# Side-chain requirements of a minibinder against profilin-1

A protein surface built largely from helices poses a particular chemical problem. Most of its backbone hydrogen bonds are already satisfied, so a partner must fit a mixture of exposed side chains, covering the nonpolar ones while compensating polar groups for the water they lose. The site considered here, on the actin-binding protein profilin-1, comprises the N-terminal and C-terminal helices and nearby loops.

Target sequence: MAGWNAYIDNLMADGTCQDAAIVGYKDSPSVWAAVPGKTFVNITPAEVGVLVGKDRSSFYVNGLTLGGQKCSVIRDSLLQDGEFSMDLRTKSTGGAPTFNVTVTKTDKTLVLLMGKEGVHGGLINKKCYEMASHLRRSQY

Starting minibinder, 78 residues: SEEEEVLKLIPEKFQKKFRRFLKKAKKKGKDISSALSLMKGLAEGEDREKFPKNFRNHMSFFMSQLGFSEEEKEEILQ

Predicted structure:
């Protein structure tokens, strides 16, 4: 999947993000490309199932995980036509920093971005949304 | 060169458009290295039928990332 790794490199190029992934969610979910050695590379089929599943309310109470990283759901429009996005924030204990995360959905993929410390969630959302829009226009 | 390497991977009918993009991006002082790497990866990794069909979309994406206006994109892609 050399082309998918190139998209990861492109997403990471401006230095605003610490992690990125493109994940197939149909049939047998799997990570198509991700930043090696980070969090999203470890996303599991069960975690994908939570993201694309019909239950859109339980994760507001319980949170969810992405590659084992616990997250709070801030806003969910992942299955909403015209939006296809979900904003999250990582959880931490002991005063460690938290990071903004956006997940977007295309016909075949989920695109995930995690911002660096201090990077505004609106920037991460826009960046993720624009990549997903591009992938949808390219029939992915 | 990297530019010539990538040009060889692009269908002949799109090479003029890609050259216009490169010329304009350099004139604007933009770093084109990320766009070259992504285009190469797409040309080598995408299905032979999909890459030509998606070329305009790939170019539009690169130009948006580099701050080109919609008018500039149309000029390059005409």
């Amino acid at each position: 999947m050399a082309g998918w790794n190139a998209y990861i490199d492109n997403l990471m190029a401006d230095g605003t993000c610490q992690d990125a992934a493109i994940v197939g969610y149909k049939d047998s979910p799997s990570v198509w490309a991700a930043v090696p050695g980070k969090t999203f590379v470890n996303i599991t089929p069960a975690e994908v199932g939570v993201l694309v599943g019909k239950d859109r309310s339980s994760f507001y109470v319980n949170g969810l995980t992405l590659g084992g990283q616990k997250c709070s759901v801030i806003r969910d429009s992942l299955l909403q036509d015209g939006e296809f996005s979900m904003d999250l924030r990582t959880k931490s204990t002991g005063g460690a920093p938290t990071f903004n995360v956006t997940v977007t959905k295309t016909d075949k993929t989920l695109v995930l971005l995690m911002g660096k410390e201090g990077v505004h969630g609106g920037l991460i959302n826009k960046k993720c949304y624009e990549m997903a829009s591009h992938l949808r226009r390219s029939q992915y | 060169s990297e530019e010539e390497e990538v040009l060889k991977l692009i269908p002949e009918k799109f090479q003029k458009k890609f050259r216009r993009f490169l010329k304009k991006a350099k004139k604007k002082g933009k770093d084109i290295s990320s766009a070259l790497s992504l285009m190469k990866g797409l040309a080598e990794g995408e299905d032979r039928e999909k890459f030509p069909k998606n070329f305009r979309n790939h170019m539009s994406f690169f130009m948006s990332q580099l701050g080109f206006s919609e008018e500039e994109k149309e000029e390059i892609l005409q």

Every structure and binding outcome below is a computational prediction, with no experimental measurement behind it.

In the starting design, the binder's third helix sets L38 against target A6, Y7 and N10, and L42 against Y7. Its fourth helix presents N54, N57, H58 and F61 to the target's C-terminal helix, while binder Q65 hydrogen-bonds to target N10. From the connecting loop, binder E46 hydrogen-bonds to target Y140. Each candidate is a mutation of the current lead, initially this design, and is compared with that lead.

## 1. F61L

F61L, in the fourth helix, ranks lower than the starting design. The phenylalanine lies against target M131 and H134, whereas the leucine variant cannot be placed reliably on the target. Leucine is still hydrophobic, which suggests that the broad, flat ring matters beside the methionine sulfur and histidine imidazole.

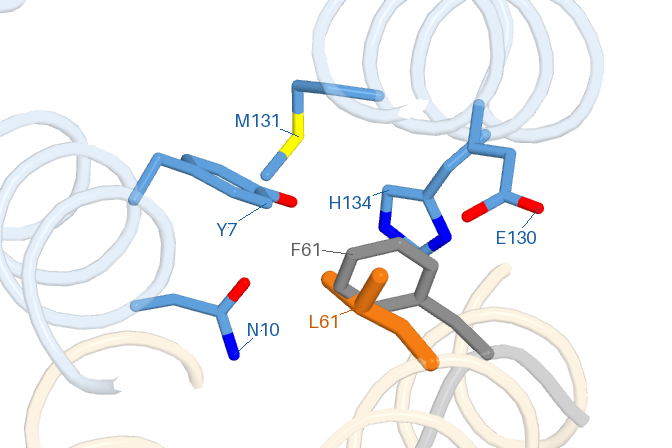
F61L, with the old side chain in gray, the new one in orange, and target Y7, N10, E130, M131 and H134 in blue. In every panel, a dashed line is a polar contact in that particular model; the discussion ignores those that don't recur across predictions.

## 2. S37D

The third-helix mutation S37D is predicted to impair binding. Serine only grazes target A6, yet aspartate leaves the binding arrangement uncertain. The original contact explains little, although repulsion from nearby target D9 is a possible cause.

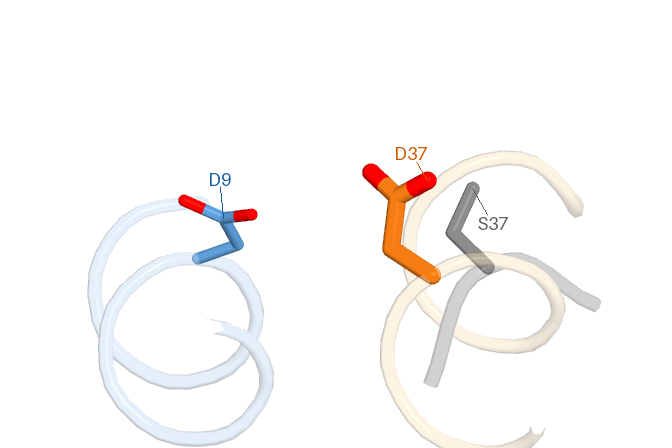
S37D shown with target D9.

## 3. S37P

S37P ranks about level with the current lead, which stays in place. The faint contact with target A6 disappears, and proline makes no persistent replacement. That contact therefore seems dispensable, and the aspartate penalty more likely reflects the added carboxylate than the missing serine.

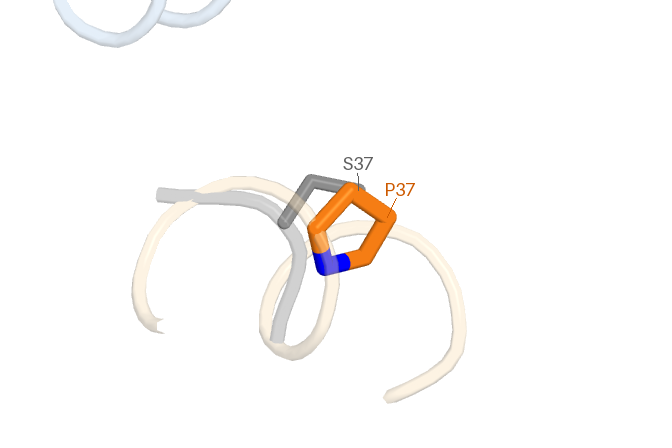
S37P, with no target residue near enough to draw.

## 4. L38D

The L38D candidate comes out behind in the prediction. Leucine reaches from the third helix to target A6, Y7 and N10; with aspartate, no dependable complex emerges. A carboxylate is costly to strip of water and probably a poor substitute against the alanine methyl and tyrosine ring.

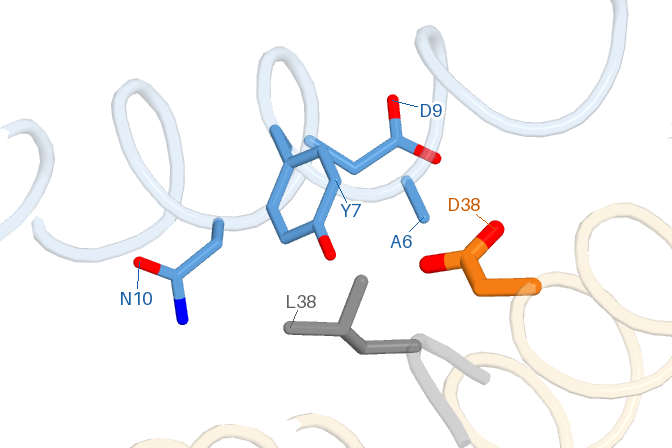
L38D beside target A6, Y7, D9 and N10.

## 5. G41Y

G41Y is expected to give a weaker binder. This third-helix glycine lightly brushes target A2, G3 and A6, and the tyrosine variant has no well-defined placement. The chains may approach too closely here to admit a bulky ring.

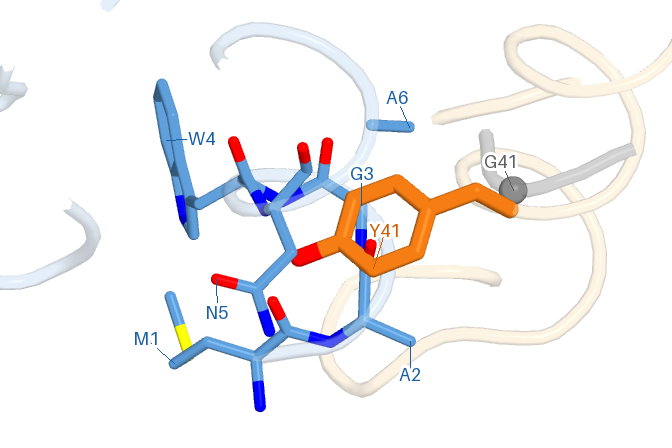
G41Y laid onto the earlier design's pose, with target residues M1 through A6.

## 6. F61P

F61P ranks far lower than the current lead. The aromatic packing on target M131 and H134 gives way to an unreliable model of the complex. Proline both removes the ring and lacks the backbone NH used in helical hydrogen bonding, so distortion of the fourth helix may explain the larger penalty than with leucine.

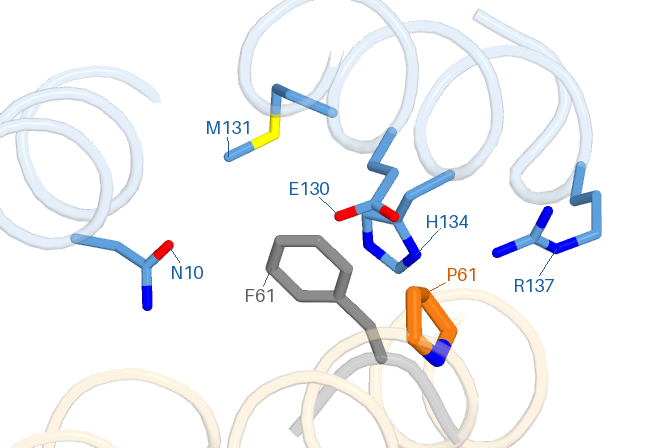
F61P superimposed on the earlier design's pose, with target N10, E130, M131, H134 and R137.

## 7. L38A

Shortening the leucine through L38A is predicted to weaken binding. Most of the side chain that meets target A6, Y7 and N10 is removed, and the binder's position becomes doubtful. Because alanine is uncharged and suits helices, missing nonpolar bulk is a plausible explanation shared with L38D.

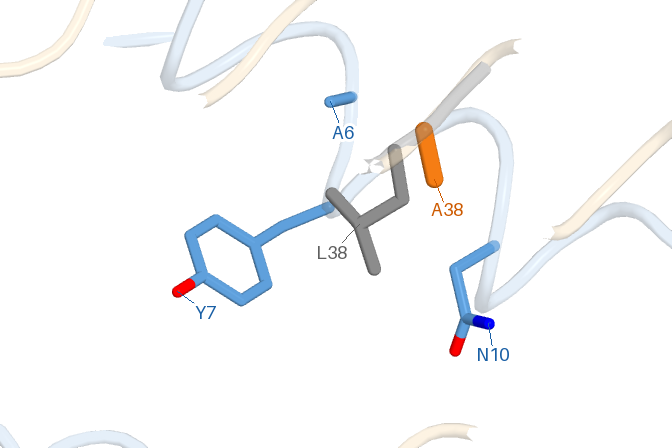
L38A opposite target A6, Y7 and N10.

## 8. N54Q

N54Q, in the fourth helix, ranks lower. Asparagine rests on target S138 and hydrogen-bonds to its backbone, while glutamine yields no trustworthy arrangement. The amide is conserved, so the extra methylene may carry it beyond the position that this bond requires.

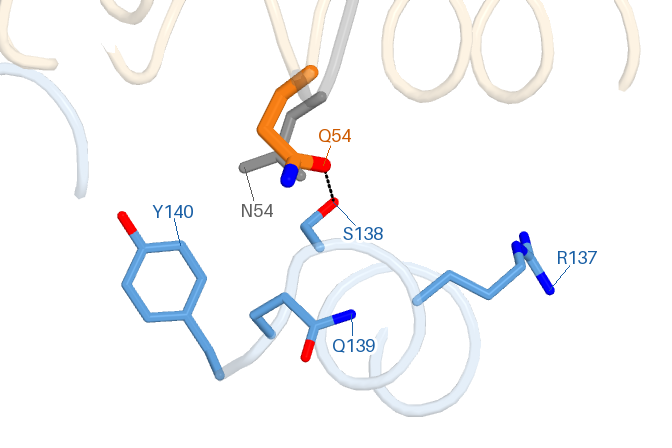
N54Q with target R137, S138, Q139 and Y140.

## 9. F61H

The prediction puts F61H behind the current lead. Phenylalanine's contacts with target M131 and H134 have no clear counterpart, since the variant docks only uncertainly. Aromatic character alone appears insufficient when the ring is smaller and more polar.

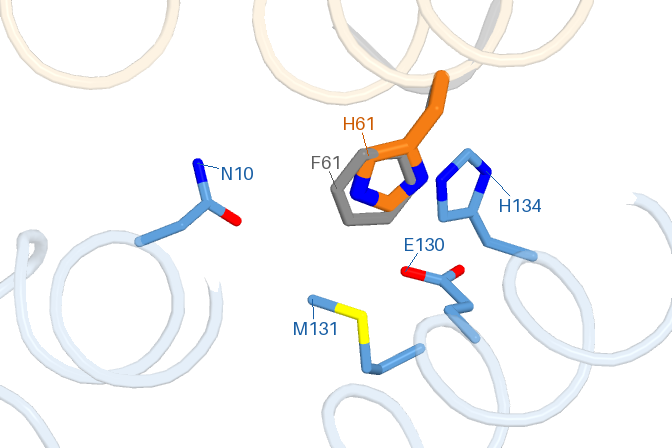
F61H near target N10, E130, M131 and H134.

## 10. L42I

L42I is predicted to improve binding, and this candidate becomes the current lead. Both isomers lie against target Y7 from the third helix. Branching closer to the backbone may fit the tyrosine ring better, although the unchanged contact does not establish why.

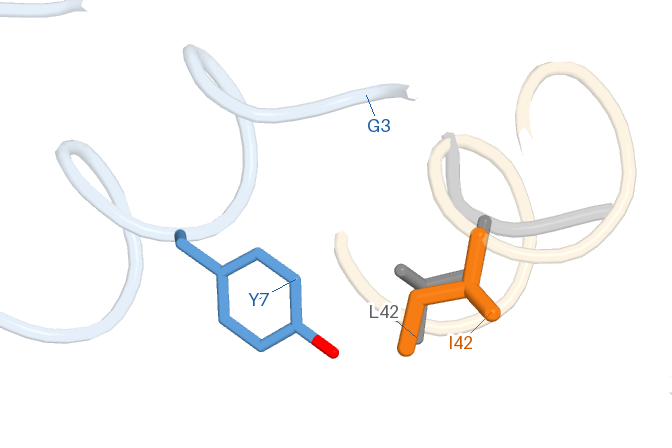
L42I alongside target G3 and Y7.

## 11. G45K

Added to the L42I lead, G45K ranks lower. Glycine, at the end of the third helix, scarcely meets target G3; lysine presses against G3 and W4 and hydrogen-bonds to Y140. The cost of confining and partly desolvating a flexible, charged side chain may outweigh these additions.

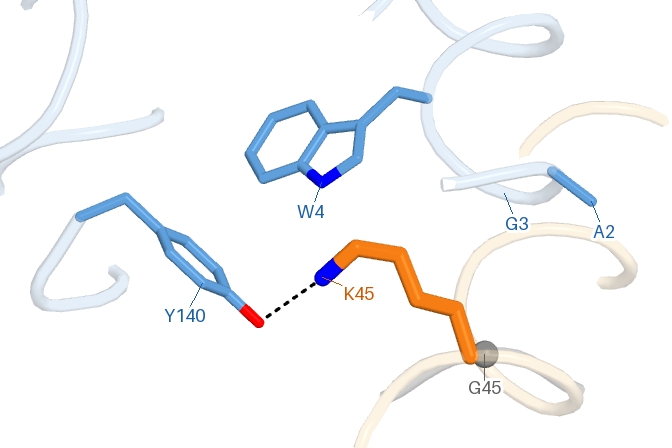
G45K among target A2, G3, W4 and Y140.

## 12. N57R

N57R is predicted to impair binding severely. The fourth-helix asparagine lies against target R137 and hydrogen-bonds to its backbone, but no convincing complex forms with arginine. The longer side chain probably cannot reproduce that short-range bond, and it brings positive charge toward another arginine.

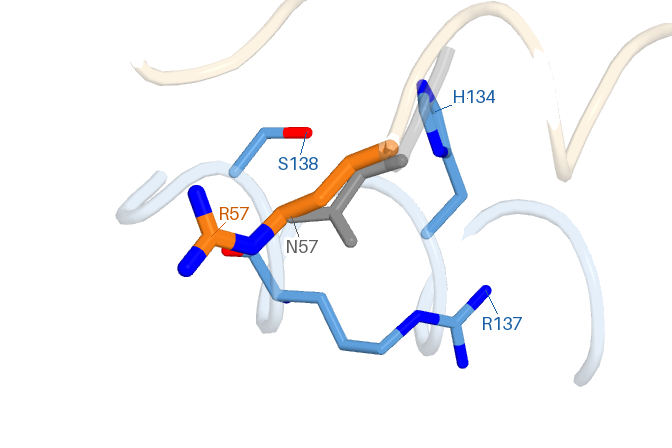
N57R facing target H134, R137 and S138.

## 13. E46K

The charge reversal E46K comes out behind in the prediction. The loop glutamate hydrogen-bonds to target Y140, whereas lysine finds no lasting partner. Binder D47 takes up a bond to Y140 instead, suggesting that the target's terminal residue favors an acidic neighbor and that the substitute compensates incompletely.

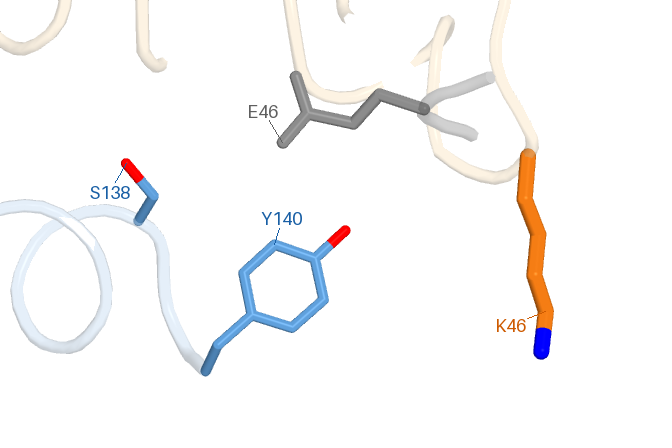
E46K with target S138 and Y140.

## 14. G45W

With G45W, the candidate is expected to be a weaker binder. Glycine's glancing contact with target G3 expands into packing on G3, W4 and Y140. As with lysine, more contact brings no advantage; both large residues may disturb the close approach or backbone geometry that glycine permits where the helix ends.

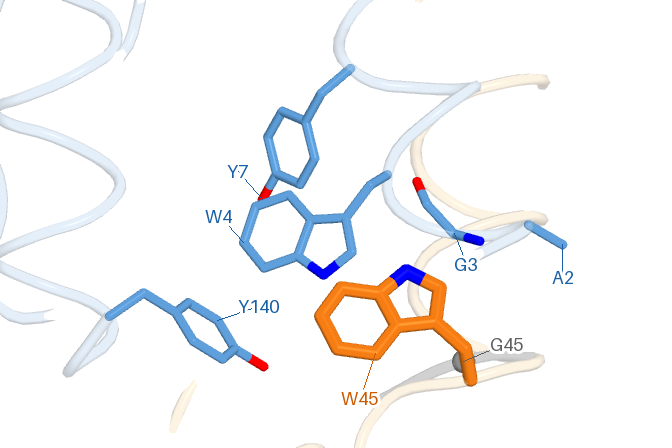
G45W beside target A2, G3, W4, Y7 and Y140.

## 15. A35S

A35S ranks far higher and joins L42I in the current lead. Neither alanine nor serine at this third-helix position maintains contact with the target, so direct interactions do not explain the gain. The hydroxyl might influence the binder's own fold and thus how it presents the helix.

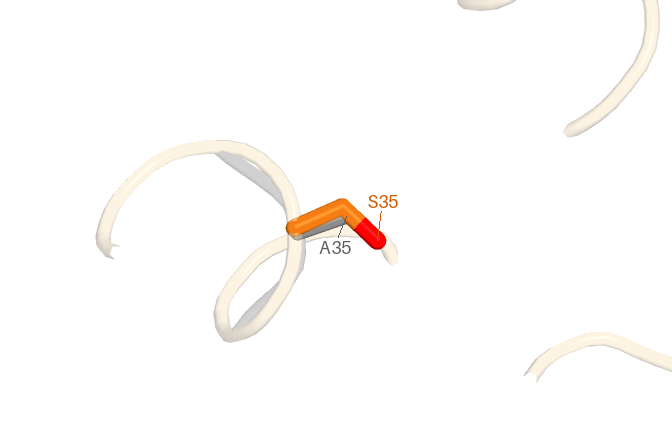
A35S, with no target residue within drawing distance.

## 16. F61H with A35S/L42I

Repeated on the A35S/L42I lead, F61H comes out far behind in the prediction. Replacing the phenyl ring that covers target M131 and H134 again leaves the complex poorly defined. The gains elsewhere apparently do not relax the preference for phenylalanine.

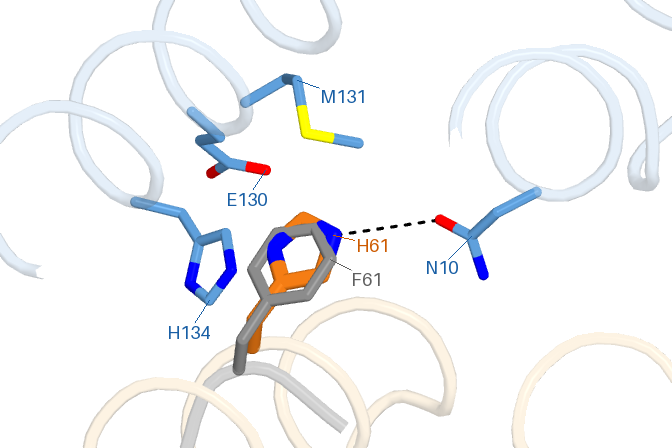
F61H in the A35S/L42I background, with target N10, E130, M131 and H134.

## 17. F62I

F62I is predicted to strengthen binding, making A35S/L42I/F62I the current lead. Although it adjoins binder F61 in the fourth helix, neither the old nor the new residue consistently touches the target. The contacts leave the result unexplained; altered packing within the binder is one possibility.

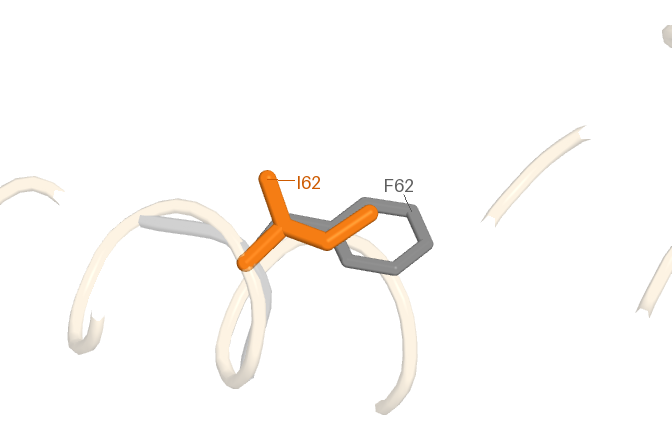
F62I, with no target residue close enough to appear.

## 18. N54F

N54F ranks lower than the current lead. Phenylalanine packs against target S138 and Q139 but cannot supply asparagine's hydrogen bond to the S138 backbone. The binder's loop contacts also shift: E46 leaves target Y140 for M1, while binder D47 packs against and hydrogen-bonds to Y140. The added nonpolar contact seems inadequate compensation for the lost amide.

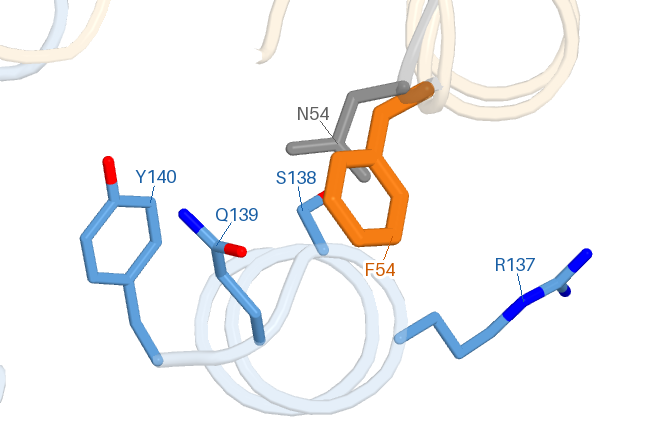
N54F next to target R137, S138, Q139 and Y140.

## 19. N54D

N54D is predicted to weaken binding. Aspartate stays against target S138 but loses the backbone hydrogen bond. Binder K50 now bonds to that backbone and is no longer close to the like charge of target K108; binder N57 gains packing on target R137, while binder E46 loses its packing on target Y140. Since aspartate nearly matches asparagine in shape, the missing amide donor is a likely cause, though these accompanying shifts complicate the inference.

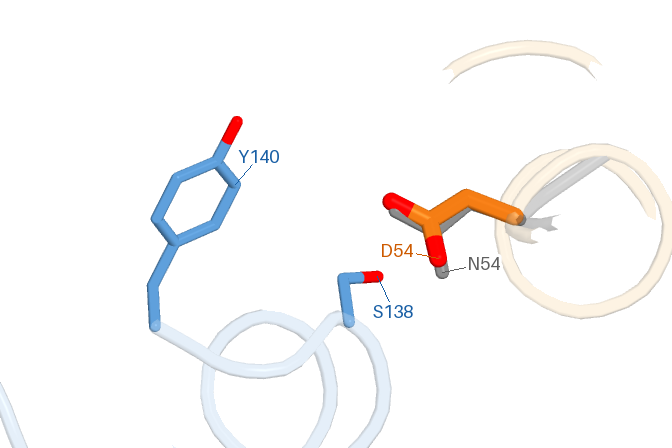
N54D with target S138 and Y140.

## The resulting design and the preferences of the site

The best design overall is A35S/L42I/F62I, which ranks far higher than the starting design and has a confidently predicted interface.

Final sequence: SEEEEVLKLIPEKFQKKFRRFLKKAKKKGKDISSSLSLMKGIAEGEDREKFPKNFRNHMSFIMSQLGFSEEEKEEILQ

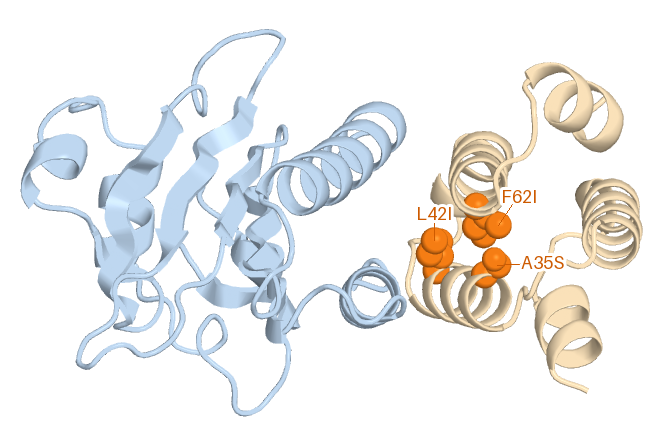
The final complex, with the target in pale blue, the binder in pale orange and the side chains of A35S/L42I/F62I as orange spheres.

The predictions favor a nonpolar center spanning both target helices. Binder L38 supplies aliphatic bulk against target A6, Y7 and N10, and isoleucine is preferred to leucine at binder position 42, against Y7. Position 61 favors phenylalanine over leucine, histidine or proline against target M131 and H134. Away from direct contact, serine at 35 and isoleucine at 62 are favored for reasons that remain unresolved.

Around this center, the models favor precisely placed polar groups: the short amides of binder N54 and N57 at the backbones of target S138 and R137, respectively, and acidic E46 at target Y140. Binder H58 hydrogen-bonds to target H134 and binder Q65 to target N10, while binder K50 rests on Y140 near target K108, but alternatives at these positions are untested.

The predictions disfavor aspartate at binder position 37, a small or acidic residue at 38, arginine at 57, lysine at 46, and lengthening or removing the amide at 54. They also favor keeping glycine at 41 and 45, where the large side chains tried rank lower even when they touch more of the target.